Scientist: The target is a single-stranded DNA-binding protein from Planctomycetaceae, and the design is an 88-residue helical minibinder.

Target sequence: MASLNRVVLVGNLTRDIELRYTPNGTAVTDVPLAINRVWFDKSTNERKEETTFVDVTVWGRTAEVAGQYLSKGRPCLIEGRLTLDQWTDRESGQRRSRLKVIGESLQLLGGRPQIAAEHAGQPAPVTAG

Starting binder: DPNFDADRIEKILKEDLAYIAEAEREGGNPALLMQVNMVRAVALMKIRGYKRSGGKDAKLKESIKTLFIAYLGLYKELREQMEEMRAQ

Modelled complex:
Amino acid sequence: MASLNRVVLVGNLTRDIELRYTPNGTAVTDVPLAINRVWFDKSTNERKEETTFVDVTVWGRTAEVAGQYLSKGRPCLIEGRLTLDQWTDRESGQRRSRLKVIGESLQLLGGRPQIAAEHAGQPAPVTAG
Amino acid sequence: DPNFDADRIEKILKEDLAYIAEAEREGGNPALLMQVNMVRAVALMKIRGYKRSGGKDAKLKESIKTLFIAYLGLYKELREQMEEMRAQ
């Protein structure tokens, strides 16, 4: 029947991008994000803060744009999906799994580099005005 | 999808700006305000692109739907936090 698997993330990079290529030439990288949640806890009358760290895997053109325009500390918006990565641990032989995010689109916010925006044909980030 | 109405979504996003701006002036949660503004801005940009496609870009349609759902959640959280701040 119908399914929905969508993730929207807004956060800042925790480190620089390390762009890699598969043997057939497809770009791939992880976009490591810190995602902040700040709320008011009424029961304690305190402002509370929580940071969640997520690695987002991106491929192809999205990976190349990430490599050209994103660096530690920069903000971005990612749309993607959850997927289960599975493998066999080389030392123990046990089956392992990890839930991960695959990024399907990337929006740059407050960007300085003009090269990828011009080349990618994406509209510039919207300035409030 | 018979319930998708880009003009209605655009109107809501534009009308909500007055509240968001007031929340900023009153010292609302800065991380939440940034998130609300970022998702709102990207959704509006994609609505403009969708309209330029003559309403035929299915990828933009799906992205707008996803972003609007995320926006509604963030906006609801903003309103709740502002109401609690104002009450106490």
């Amino acid at each position: 029947m119908a399914s929905l698997n969508r993730v929207v993330l807004v956060g800042n990079l925790t480190r620089d991008i390390e762009l890699r290529y598969t043997p057939n030439g497809t770009a791939v990288t992880d976009v490591p994000l810190a995602i902040n949640r700040v709320w008011f806890d009424k029961s304690t009358n305190e402002r509370k803060e929580e940071t969640t760290f997520v690695d987002v895997t991106v491929w192809g053109r999205t990976a190349e744009v990430a490599g050209q325009y994103l660096s530690k500390g920069r903000p971005c918006l990612i749309e993607g999906r959850l997927t289960l990565d599975q493998w066999t641990d080389r030392e123990s032989g046990q089956r392992r799994s990890r839930l991960k995010v695959i990024g399907e689109s990337l929006q740059l916010l407050g960007g300085r580099p003009q090269i990828a925006a011009e080349h990618a044909g994406q509209p510039a980030p919207v300035t409030a005005g | 999808d018979p319930n998708f109405d880009a003009d209605r979504i655009e109107k809501i996003l534009k009308e909500d700006l007055a509240y968001i701006a007031e929340a900023e002036r009153e010292g609302g949660n800065p991380a939440l305000l940034m998130q609300v503004n970022m998702v709102r801005a990207v959704a509006l940009m994609k609505i403009r692109g969708y309209k330029r496609s003559g309403g035929k870009d299915a990828k933009l349609k799906e992205s707008i739907k996803t972003l609007f759902i995320a926006y509604l959640g963030l906006y609801k959280e903003l309103r709740e936090q502002m109401e609690e701040m104002r009450a106490q």

Where does the binder sit?

Colleague: Mainly on the target's strands, covering hydrophobic V8, V10, V38 and L77 and polar R6, N36, E79 and Q107. All structures and outcomes here are computed, and none is measured in an assay. Each round edits the best design so far, the incumbent.

Scientist: Binder L67, in helix 3, packs against target V8, L77 and E79. Does L67V leave predicted binding unchanged?

Colleague: No, it drops sharply, so the starting design stays. No reliable bound arrangement emerges. Valine is shorter and less suited to a helix, and probably cannot fill leucine's space.

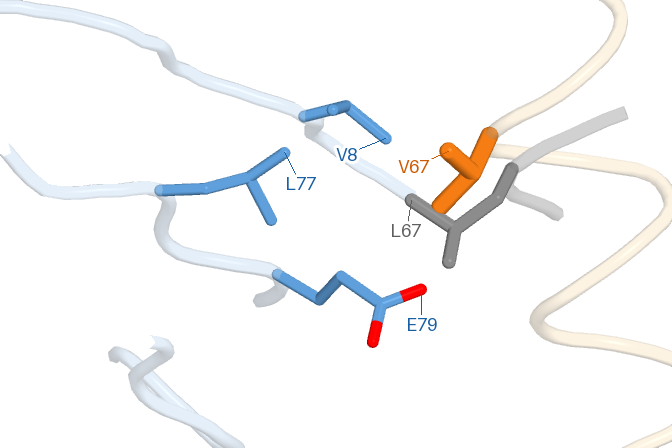
L67V beside target V8, L77 and E79, with the old side chain gray, the new one orange and target residues blue. In every panel, a dashed line is a polar contact in that particular model; some don't hold up in repeat predictions, and the text doesn't count them.

Scientist: Binder N29, in a loop, touches target V38 and hydrogen-bonds to its backbone. Verdict on N29F?

Colleague: Beneficial in the prediction, making it the incumbent. F29 gives up that bond but lies against target V38 and W39, where burying a ring plausibly pays better. Binder G28 gains a backbone hydrogen bond to target R47, while binder Q81 now reaches target W39 and the F40 backbone.

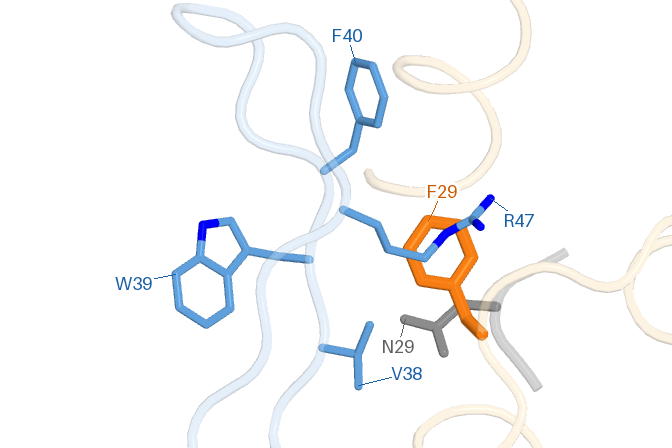
N29F with target V38, W39, F40 and R47.

Scientist: Binder K46, in helix 2, forms a salt bridge with target E79. Can you tell me whether K46Y improves or worsens binding?

Colleague: It is predicted to worsen it greatly, and is dropped. The binder finds no convincing placement. The bridge goes, but the trouble may be fitting a bulky, stiff ring here.

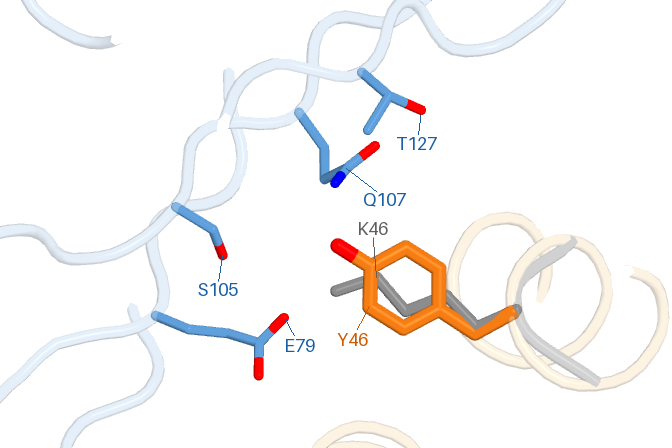
K46Y laid onto the earlier design's pose, with target E79, S105, Q107 and T127.

Scientist: Binder S63, in helix 3, hydrogen-bonds to target E79. If the binder carried S63K, would binding get stronger?

Colleague: No, it is expected to weaken severely, so S63 stays. The docking becomes uncertain. Lysine looks a natural partner for glutamate, but may be too long for serine's space.

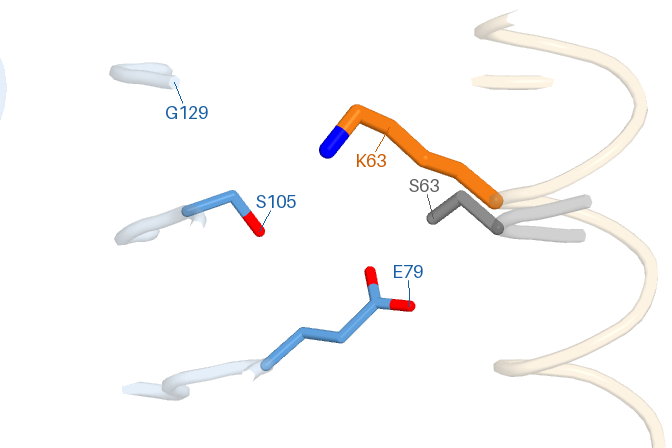
S63K with target E79, S105 and G129.

Scientist: Binder Q81, in helix 3, touches target W39 and hydrogen-bonds to the F40 backbone. Does Q81N leave binding unchanged?

Colleague: No, predicted binding goes up, and it joins the incumbent. N81 keeps those contacts, while binder M85 settles against target F40 and the binder's G27 backbone bonds to target R47. The shorter amide may let the surfaces draw closer.

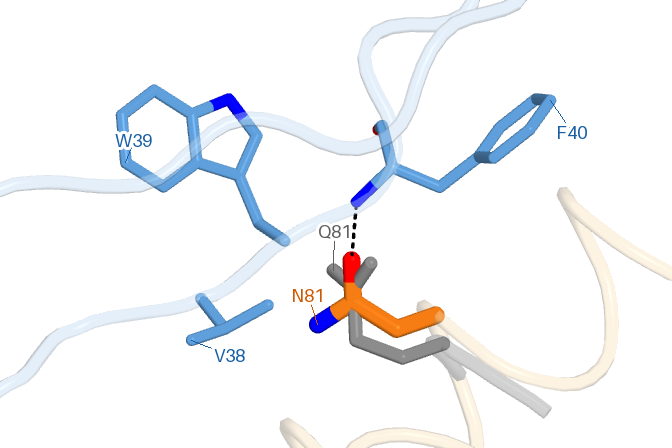
Q81N with target V38, W39 and F40.

Scientist: Binder G27, in the loop, bonds through its backbone to target R47, and binder K59, in helix 3, grazes target G129. Verdict on G27D+K59Q?

Colleague: Computed as neutral, so neither is kept. D27 retains the backbone bond, which needs no particular side chain, and Q59 makes no lasting contact.

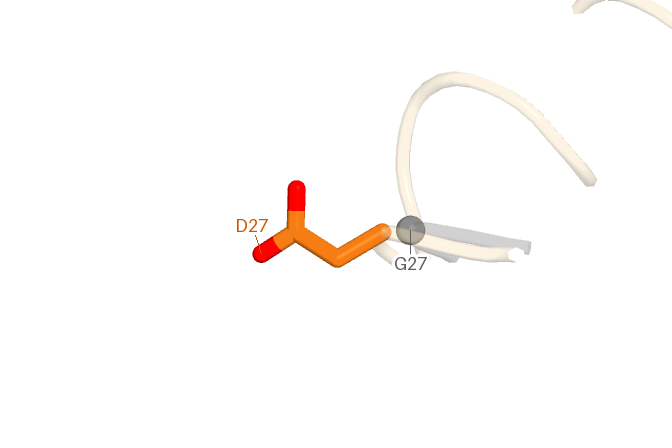
G27D, with no target residue near enough to draw.

Scientist: Binder A58, in helix 3, has no stable target contact. Can you tell me whether A58E improves or worsens binding?

Colleague: Neither; the prediction looks neutral, and the incumbent stands. E58 also stays clear of the target. Binder M34 picks up target V10, without evident benefit.

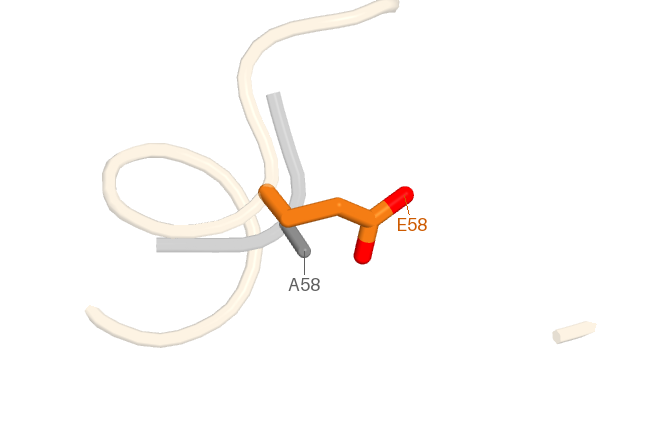
A58E, with no target residue within drawing range.

Scientist: Binder N3, in the N-terminal loop, is off the interface. If the binder carried N3Y, would binding get stronger?

Colleague: No, modelled binding stays about the same, so N3 remains. The ring finds nothing on the target to rest against.

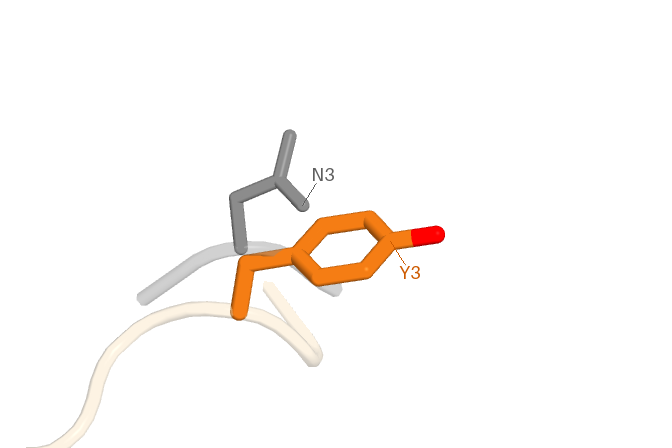
N3Y, with no target residue close enough to show.

Scientist: Binder G28 bonds through its backbone to target R47, and binder K46 pairs with target E79. Does G28A+K46S leave binding unchanged?

Colleague: Yes, essentially unchanged in the prediction, and the pair is set aside. A28 keeps the backbone bond, and S46 merely brushes target P125. The binder shifts: its M38 trades target V10 for P75, its V39 meets target V10 and L109, and its G27 and Q35 lose their hydrogen bonds. So the salt bridge seems dispensable, at least in this pair, which suggests tyrosine's problem is bulk.

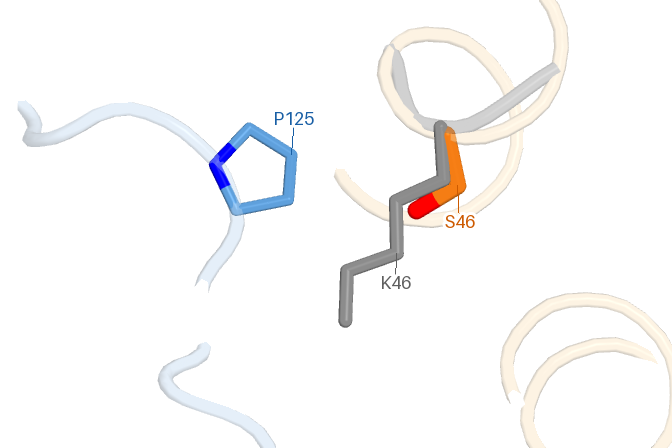
K46S near target P125, with the old binder laid onto the new pose.

Scientist: Binder Q35, in helix 2, lies against target V10 and hydrogen-bonds to the N36 backbone. Verdict on Q35V?

Colleague: Strongly detrimental in the prediction, so Q35 stays. No dependable complex forms. Valine lacks the amide and the reach, and its branching may strain the helix; any of these could matter.

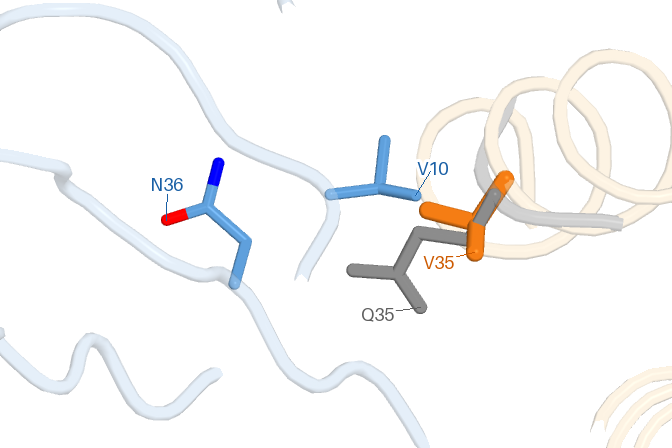
Q35V with target V10 and N36.

Scientist: Binder D16, in helix 1, makes no regular contact, and binder T66, in helix 3, rests on target R6. Can you tell me whether D16Q+T66V improves or worsens binding?

Colleague: The pair improves predicted binding, and both enter the incumbent. Q16 stays off the target, V66 still rests on target R6, and binder M34 gains target V10. Swapping a hydroxyl for a methyl may suit the arginine's hydrocarbon stem, and glutamine favors helices more than aspartate does, but neither edit can be credited alone.

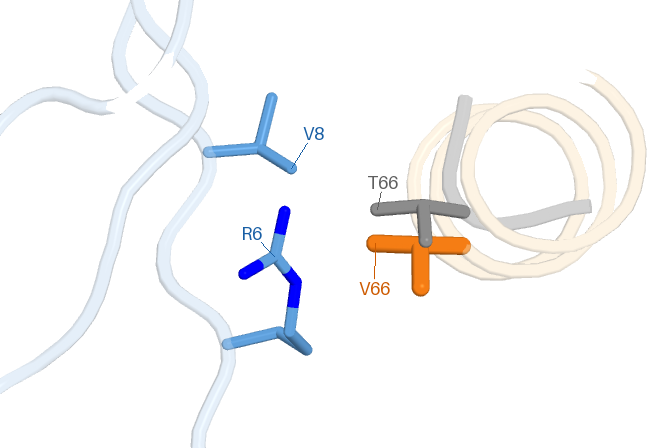
T66V with target R6 and V8.

Scientist: Binder N3 still sits away from the target. If this incumbent carried N3Y, would binding get stronger?

Colleague: No, it is expected to stay about level, and is left out. Y3 again has no steady partner.

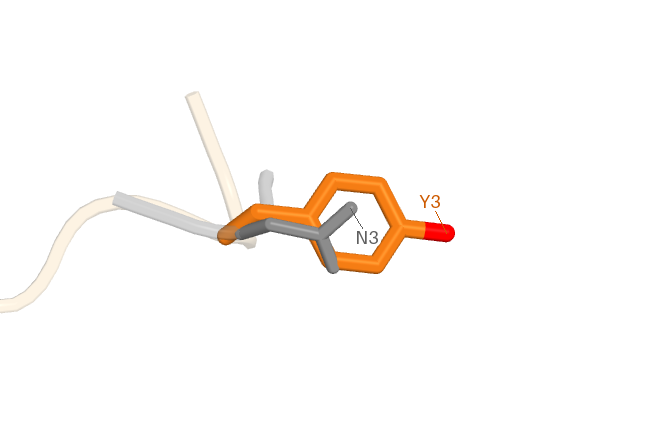
N3Y on the updated binder, with no target residue near enough to draw.

Scientist: Binder G28 still bonds through its backbone to target R47. Does G28Y leave binding unchanged?

Colleague: Yes, by the prediction, so glycine stays. Y28 holds the same bond, though binder A31 loses touch with target V38. As with alanine, the backbone appears to do the work.

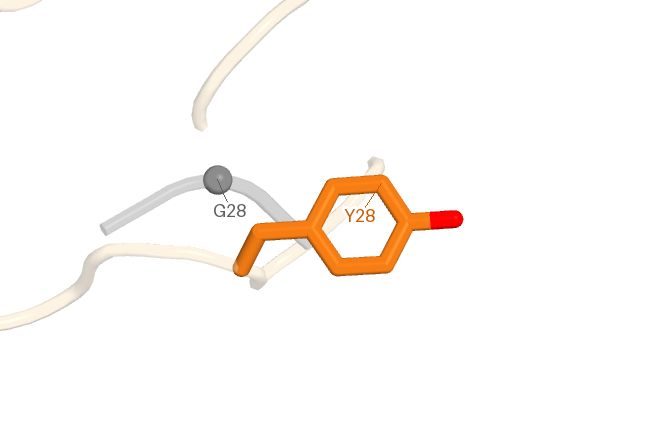
G28Y, with no target residue within drawing range.

Scientist: Binder P2, in the N-terminal loop, has no persistent contact. Verdict on P2D?

Colleague: Predicted neutral, and not adopted. D2 is equally uninvolved, and binder M34 slips off target V10 at no apparent cost.

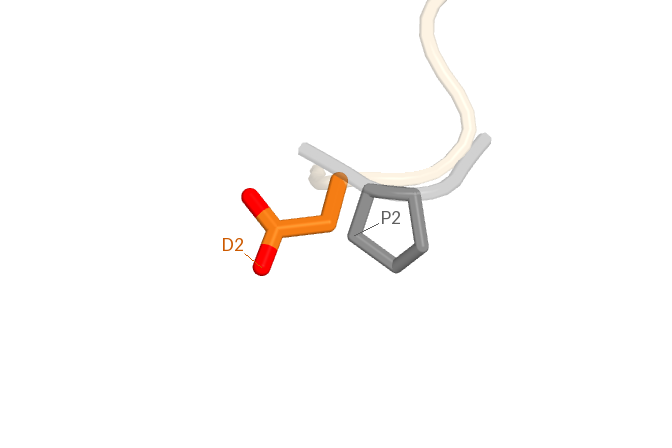
P2D, with no target residue close enough to show.

Scientist: Binder V42, in helix 2, packs against target L77, Q107 and P125. Can you tell me whether V42S improves or worsens binding?

Colleague: It improves it in the prediction and becomes the incumbent. S42 only skims target L108 and L109, but the binder repositions. Its V39 meets target V10, its V66 meets target L77, and its S63 backbone bonds to target Q107. Meanwhile binder F29, A31 and M34 leave target W39, V38 and V10 respectively. Serine's own contacts don't explain the gain; its smaller size may allow a better overall fit.

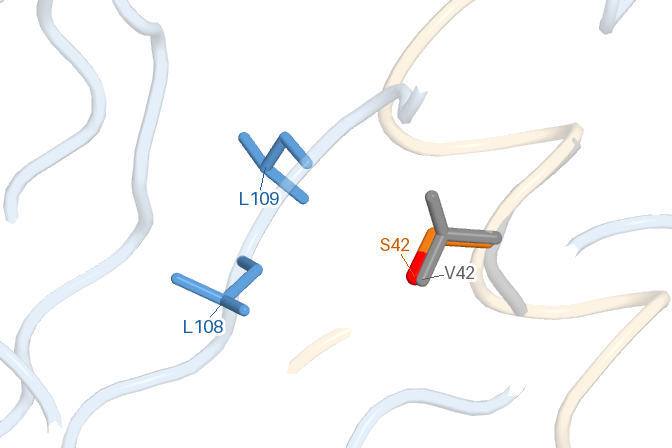
V42S near target L108 and L109, with the old binder laid onto the new pose.

Scientist: Binder A31, in helix 2, now lacks a steady contact. If the binder carried A31Y, would binding get stronger?

Colleague: No, computed binding holds about even, and alanine stays. Y31 hydrogen-bonds to target N12 and leans on target N36, but these polar groups may be served equally well by water.

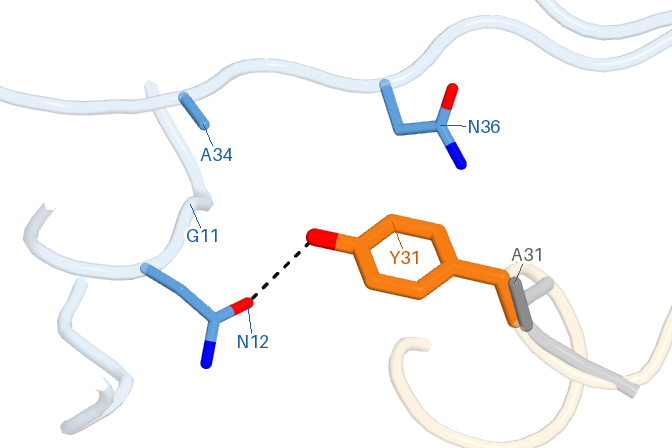
A31Y with target G11, N12, A34 and N36.

Scientist: Binder F29 now packs against target V38, F40 and R47. Does the reversal, F29N, leave binding unchanged?

Colleague: No, predicted binding falls steeply, so F29 stays. N29 touches only target V38, and the binder moves. Its L67 gains target L77, but its G28 loses the bond to target R47, and its N81 loses those to the target's V38 and F40 backbone. The ring apparently steadies this whole region.

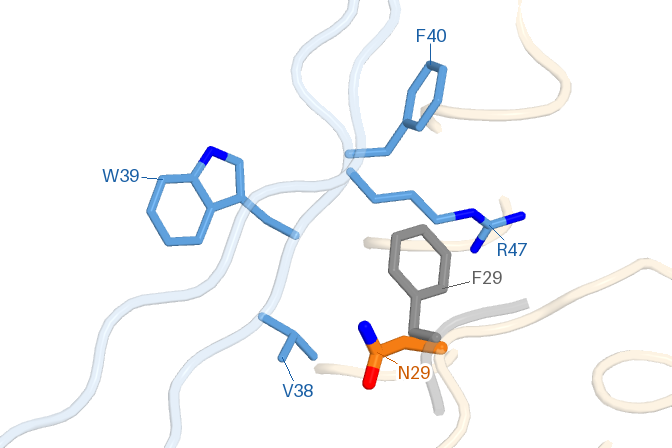
F29N with target V38, W39, F40 and R47.

Scientist: Which design is best overall?

Colleague: The one carrying D16Q+N29F+V42S+T66V+Q81N. It is predicted to bind far better than the start, with a confidently modelled interface.

Final binder: DPNFDADRIEKILKEQLAYIAEAEREGGFPALLMQVNMVRASALMKIRGYKRSGGKDAKLKESIKVLFIAYLGLYKELRENMEEMRAQ

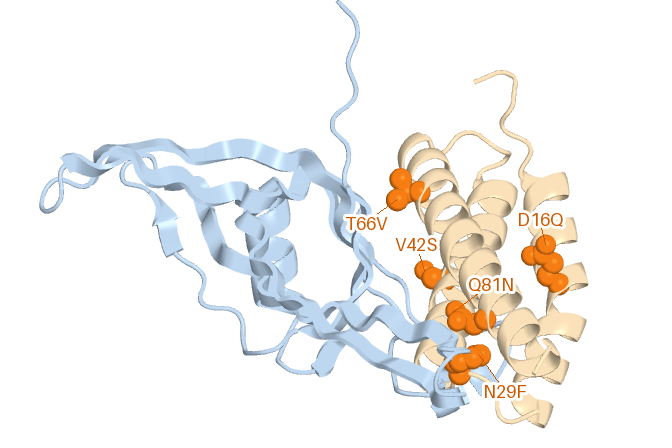
The final complex, with the target pale blue, the binder pale orange and side chains that differ from the start as orange spheres.

Scientist: So what does this target want from a binder?

Colleague: The predictions favor an aromatic ring at binder position 29, against target V38, F40 and R47, and a short amide at 81, bonding to the target's V38 and F40 backbone. Around these, the binder's G27 and G28 backbones hold target R47, its L32 covers target V38, and its E84, M85 and Q88 gather on target F40, with E84 also forming a salt bridge to target K42.

Across the strands, they favor hydrophobic binder side chains: M38 on target P75, V39 on target V10, V66 on target L77 and E79, and L67 on target Q107. Of these, only 66 and 67 are varied, and V66 arrives together with Q16. Small serines suit binder positions 42 and 63.

They argue against valine at binder 35 or 67, tyrosine at 46 and lysine at 63, all judged before the V42S shift, and against returning 29 to asparagine. Expect little from side chains away from the target, or where only the backbone makes contact.